# Substitutions in a minibinder against an iron(III) dicitrate transport ATP-binding protein

The target was the ATP-binding protein of the gammaproteobacterial iron(III) dicitrate transport system.

Target sequence: MARRLSLLPQHHLTPEGITVQELVSYGRNPWLSLWGRLSAEDNARVNVAMNQTRINHLAVRRLTELSGGQRQRAFLAMVLAQNTPVVLLDEPTTYLDINHQVDLMRLMGELRTQGKTVVAVLHDLNQASRYCDQLVVMANGHVMAQGTPEEVMTPGLLRTVFSVEAEIHPEPVSGRPMCLMR

Starting binder: PPPPASDDPEENERILRRLLEEIAQAYGIPNREERRARLREIAEDYRRYPGLAALGRPVALLLA

All structures and binding changes here were predicted by computer, not measured at the bench.

## Design 1: L62Y

In the starting binder, the first reference, strand residue L62 lay against target L122, L125, A128 and L135. In the prediction, L62Y seemed to diminish affinity. The variant could not be placed reliably, perhaps because this nonpolar pocket had little room for a ring or its hydroxyl.

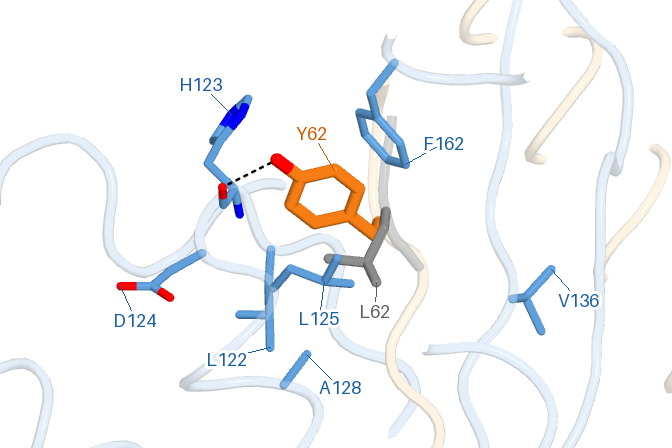
L62Y near target L122, L125 and A128, with the old side chain gray, the new one orange and target residues blue. Dashes in these pictures mark polar contacts in a single prediction; the discussion ignores those that don't recur across predictions.

## Design 2: L19M, R36D, L62F

Binder L19 had no persistent contact, R36 grazed target Q10 and H11, and L62 filled its pocket. Together, these substitutions gave a compromised predicted affinity. No dependable pose emerged. A second aromatic at position 62 suggested a size problem, though the other changes could have contributed.

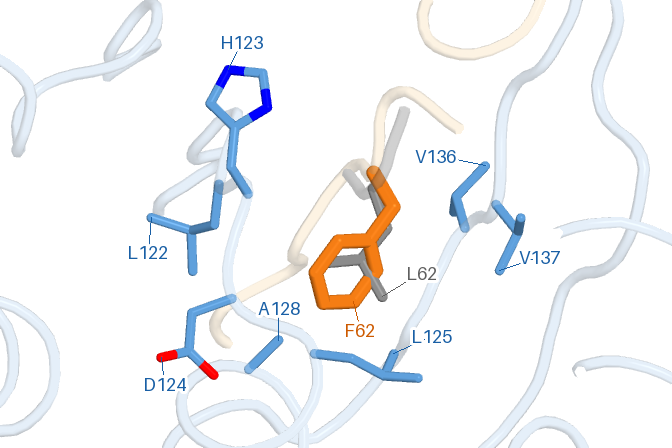
L62F beside target L122, L125, A128 and V136.

## Design 3: A24L, A60L, L61V

Binder A24 touched target M138 and H142, A60 touched L122, A128 and C132, and L61 touched V119, V121, V136 and M138. Against the reference, the variant's computed binding was judged worse. Its placement was uncertain. The enlarged alanines may have crowded the interface, or valine may have underfilled it.

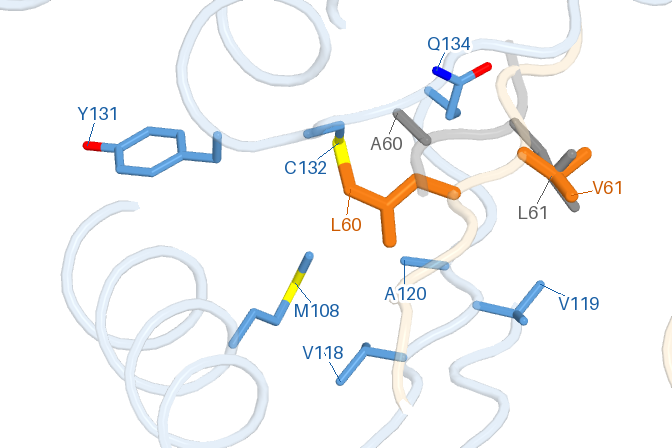
A60L and L61V among target M108, V119, A120 and C132.

## Design 4: Y27K, R40V, P50I

Binder Y27 hydrogen-bonded to target D90 and rested on V121 and M138. R40 had no stable contact, and P50 brushed target P85. With these substitutions in place, the target was predicted to be engaged worse than by the reference. No clear pose resulted. Lysine could complement D90's charge, but losing the ring's packing plausibly mattered more.

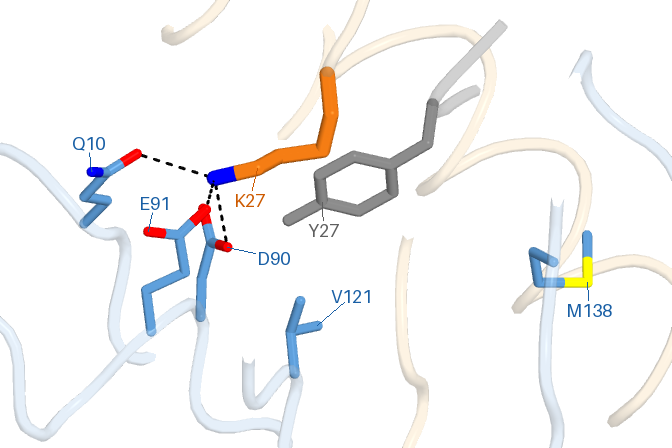
Y27K near target D90, E91, V121 and M138.

## Design 5: R48E

Binder loop residue R48 only skimmed target R4. R48E seemed to enhance predicted affinity, and this design became the reference. E48 settled against target M1, while binder E44 gained a salt bridge to target R3 and binder R47 a backbone hydrogen bond to target L5. Swapping positive charge for negative probably suited the target's arginine-bearing N-terminus.

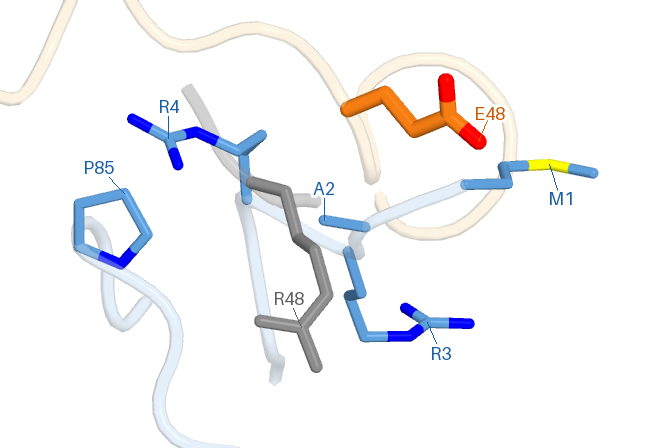
R48E beside target M1, R3 and R4.

## Design 6: L61N

Binder L61 covered target V119, V121, V136 and M138, with backbone hydrogen bonds to A120 and L122. Introduced alone, L61N gave a severely compromised predicted affinity. The complex could not be modelled with confidence. Burying an amide among these hydrophobic residues was probably costly.

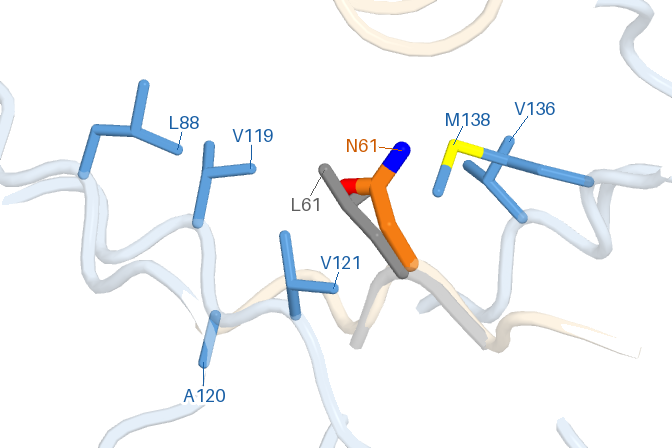
L61N amid target V119, V121, V136 and M138.

## Design 7: E48D

Binder E48 leaned on target M1. The E48D variant was compared with the reference, and its modelled binding was judged worse. D48 made only glancing contact with target A2 and R4. Since the charge was unchanged, glutamate's extra reach apparently counted too.

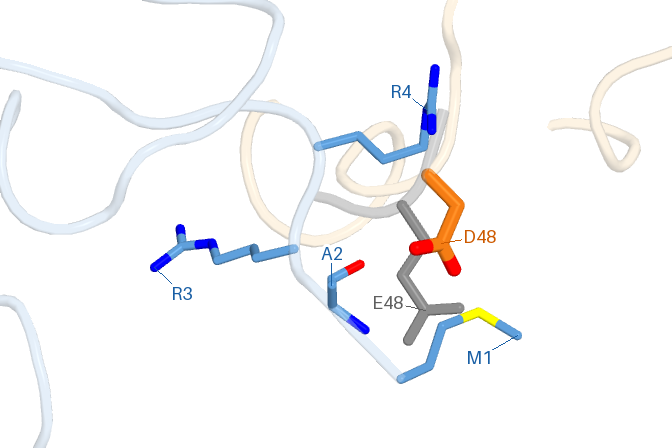
E48D alongside target M1, A2, R3 and R4.

## Design 8: Y49W, P50L, V59I

Binder Y49 grazed target R4, P50 rested on it, and V59 contacted target V119 and Q134. With all three substitutions, predicted engagement was far worse than for the reference. W49 found no lasting partner, L50 added target V86, and I59 kept valine's contacts. The salt bridge from binder E44 to target R3 disappeared, but the contacts did not fully explain so large a drop.

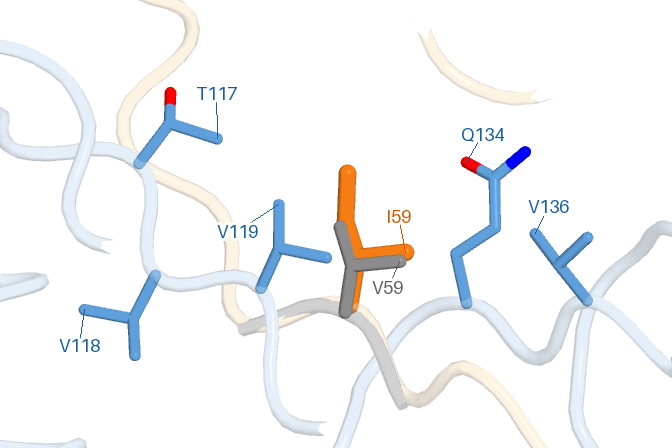
V59I near target V118, V119 and Q134.

## Design 9: R47K, L61R

Binder R47 lay against the like-charged target R3 and made backbone hydrogen bonds to R4 and L5, while L61 covered its hydrophobic patch. The pair seemed to diminish predicted affinity sharply. No trustworthy pose remained. Given L61N, a buried charge at position 61 was the likelier cause.

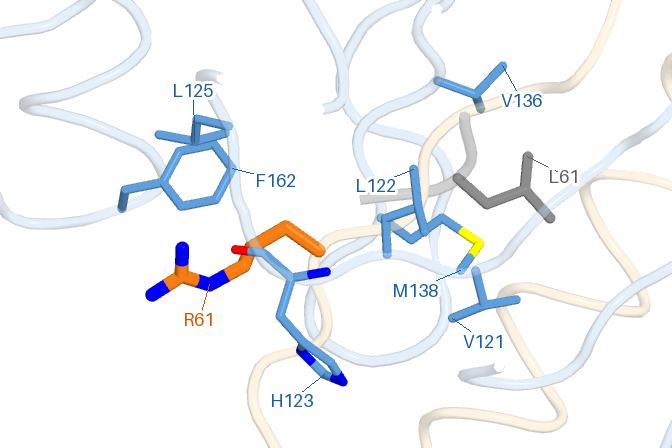
L61R, overlaid on the earlier design's pose, near target V121, V136 and M138.

## Design 10: L20F, P58N

Binder helix residue L20 touched target V136. P58, on the strand, sat against target M108, R112 and C132. Introduced together, the substitutions gave a greatly improved predicted affinity, making this the new reference.

F20 reached target V119 and Q146 as well as V136. N58 kept proline's packing and added hydrogen bonds to target D133 and the backbone of M108. Binder Y27 and R36 also gained hydrogen bonds, to target E91 and Q10 respectively. Broader hydrophobic coverage and new polar anchoring were both plausible reasons, and neither substitution was tested alone.

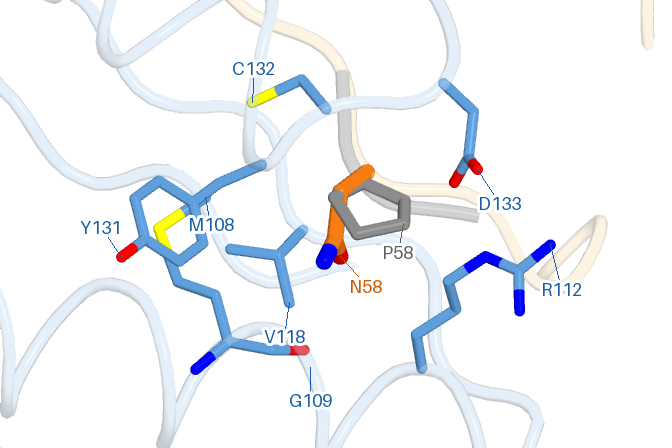
P58N beside target M108, R112, C132 and D133.

## Design 11: R17Q, R47A

Binder R17 brushed target Q146, and R47 adjoined target R3, R4 and L5. Set against the reference, this variant's predicted binding was judged worse. Q17 hydrogen-bonded to Q146, but binder F20 lost its contact there. A47 shifted to target L5, T84 and V86. Arginine's hold on the N-terminus may have outweighed its repulsion from R3.

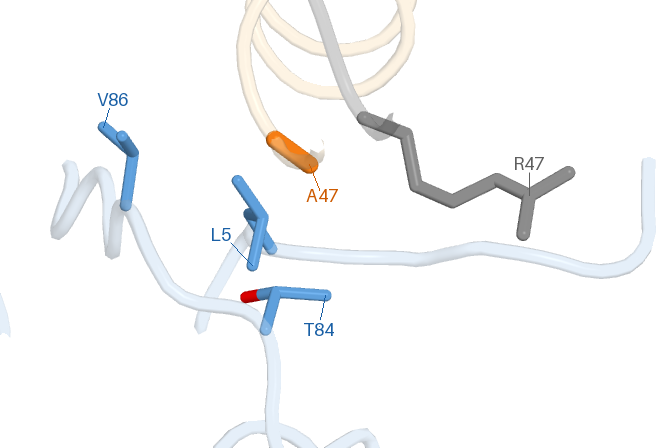
R47A near target L5, T84 and V86, with the old binder superposed on the new pose.

## Design 12: N58I, A64I

Binder N58 hydrogen-bonded to the backbone of target M108, and A64 touched target V161 and F162. With both isoleucines in place, the target was engaged worse in the model than by the reference. Both found extra packing, but the M108 hydrogen bond vanished and binder F20 left target V119 and Q146. The added bulk apparently did not repay those losses.

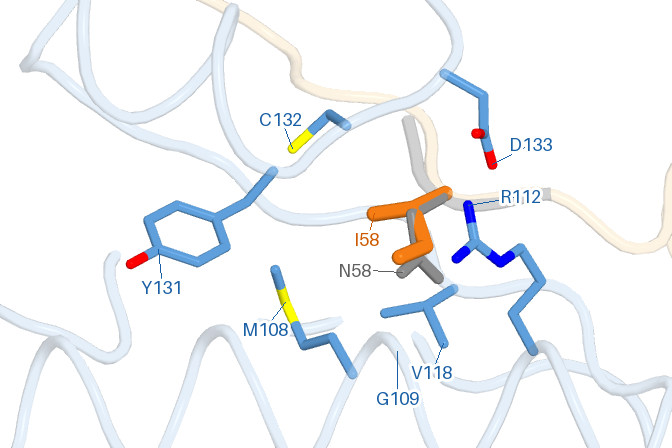
N58I among target M108, R112, V118 and C132.

## Design 13: A24P

Binder A24, in the first helix, faced target M138 and H142. A24P seemed to diminish computed affinity greatly. P24 touched target M138 and V143, while binder F20 lost target V136 and Q146, and binder E21 lost V143. Proline, unable to donate a backbone hydrogen bond, probably distorted the helix.

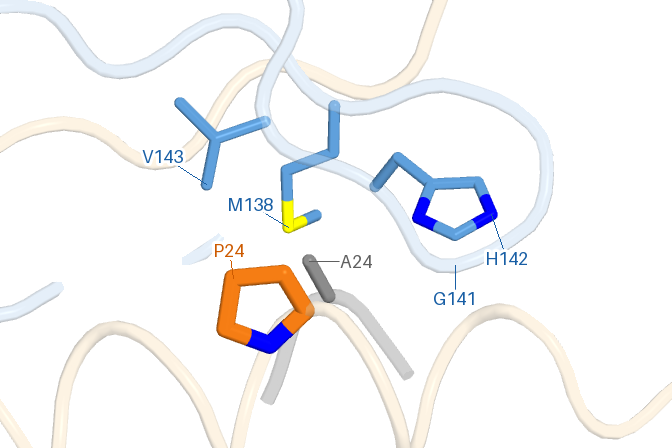
A24P near target M138, H142 and V143.

## Design 14: Y49M, L55P, L63P

Binder Y49 skimmed target R4, the backbone of L55 hydrogen-bonded to target T117, and L63 touched target M138. This combination gave an improved predicted affinity and was carried forward as the reference.

M49 remained peripheral, P55 packed against T117, and P63 contacted target V121 and H123 besides M138. These prolines, in a loop and at the strand's end, may have stiffened the binder in a useful shape, though no single substitution could be credited.

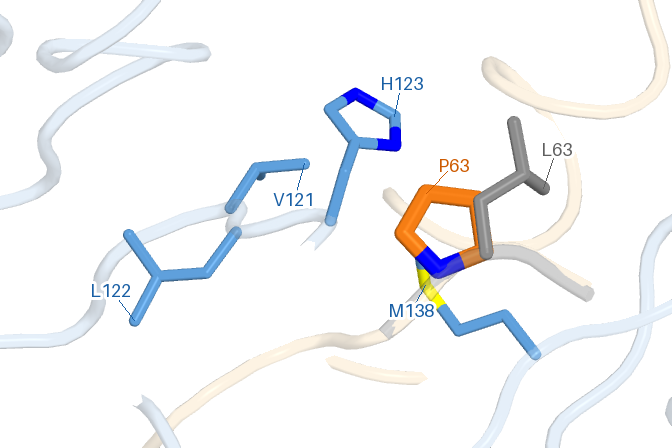
L63P beside target V121, H123 and M138.

## Design 15: R47N, M49R, A60Y

Binder R47 lay along target R3 to L5, M49 grazed target R4, and A60 nestled against target L122, A128 and C132. Relative to the reference, computed binding was judged worse. N47 and R49 both hydrogen-bonded to R4, and Y60 spread to target M105, M108, A120 and Y131. However, binder E48 lost target M1 and R3. Crowding at position 60 or renewed positive charge near R4 could have been responsible.

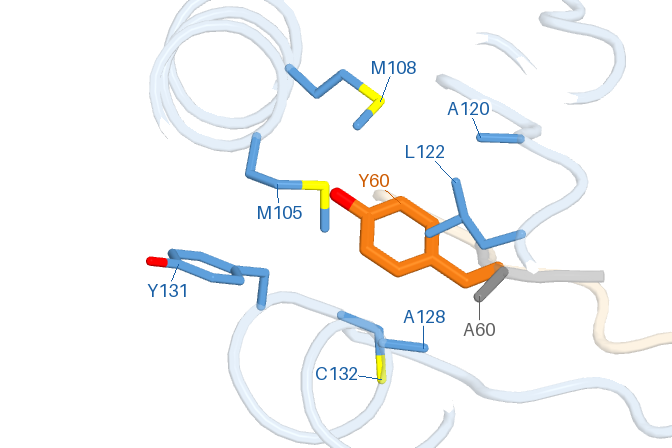
A60Y surrounded by target M105, M108, L122, Y131 and C132.

## Design 16: F20G, L52I

Binder F20 covered target V119, V136 and Q146, and L52 touched target R4, L5 and V86. With F20G and L52I in place, predicted engagement fell below the reference's. G20 merely brushed target V143, and I52 kept only V86. Glycine removed the ring and may have loosened the helix, since binder E21, I23 and Q25 also lost contacts.

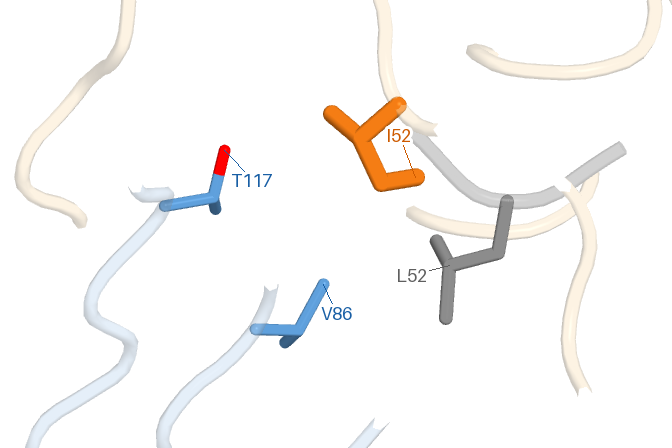
L52I near target V86 and T117, with the old binder superposed on the new pose.

## Design 17: L19N, A43L, E48D

Binder L19 grazed target L5, A43 touched target L7, and E48 rested on target M1 and R3. The trio seemed to diminish predicted affinity substantially. N19 had no consistent contact, L43 added target L5 and L88, and D48 only skimmed R4. Binder I23 lost target L88 and M138. Leucine may have displaced it, compounding the cost already seen for E48D.

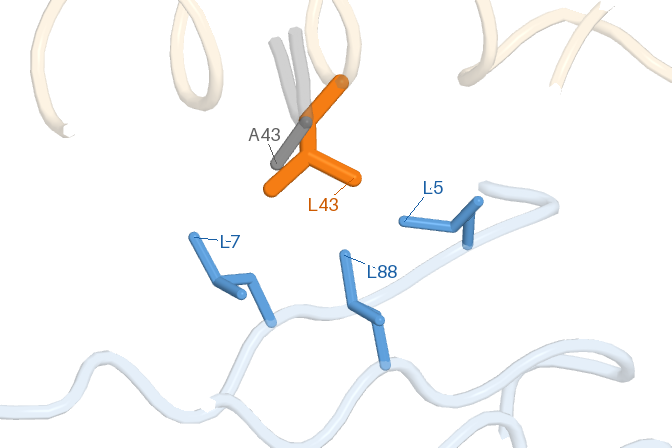
A43L against target L5, L7 and L88.

## Design 18: A54D, A60I

Binder A54 touched target P85, K116 and T117, and A60 sat by target L122, A128 and C132. Introduced together, these substitutions compromised predicted affinity. D54 retained only a faint contact with target G115, while I60 added target L135. Lost loop packing or crowding of the strand could each account for this.

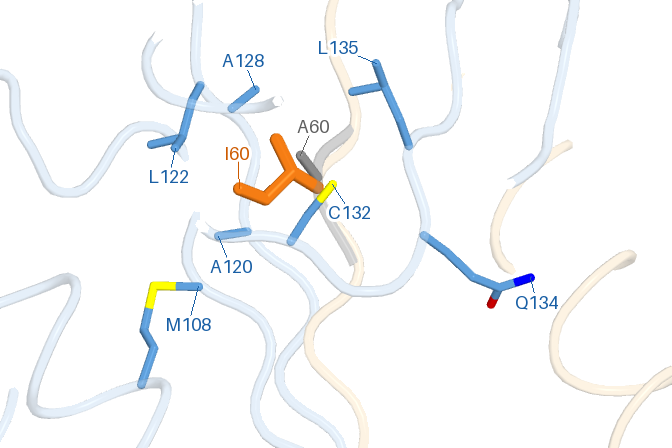
A60I among target L122, A128, C132 and L135.

## What the target wants from a binder

Design 14 was the best overall, carrying L20F, R48E, Y49M, L55P, P58N and L63P. Its interface was modelled confidently, and its predicted binding was far better than the starting binder's.

Final binder: PPPPASDDPEENERILRRLFEEIAQAYGIPNREERRARLREIAEDYREMPGLAAPGRNVALLPA

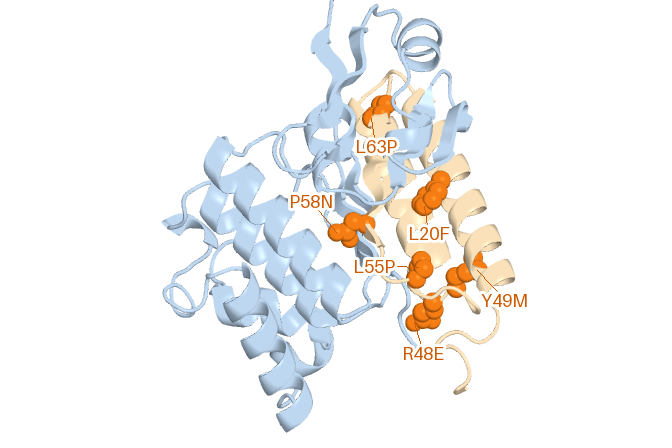
The final complex, with the target pale blue, the binder pale orange and side chains changed from the start as orange spheres.

The predictions favored a binder strand, residues 58 to 64, hydrogen-bonded through its backbone to target V118 to L122 on one side and D133 to M138 on the other. Leucine suited the hydrophobic sites at binder positions 61 and 62, whereas polar residues at 61 and aromatics at 62 fared poorly. Alanine looked preferable at 60, although larger residues were only tried alongside other changes. The best design also had asparagine at 58, reaching the backbone of target M108, and prolines at 55 and 63.

On the binder's first helix, the models favored phenylalanine at 20 over target V119 and V136, alanine rather than proline at 24, and tyrosine at 27 for both packing and hydrogen bonds to target D90 and E91. Near the target's N-terminus, they preferred glutamate at binder position 48 to arginine or aspartate, with R47 retained. Extra bulk was no reliable guide, since several enlarged side chains gained contacts in designs that lost contacts elsewhere and were predicted to bind worse.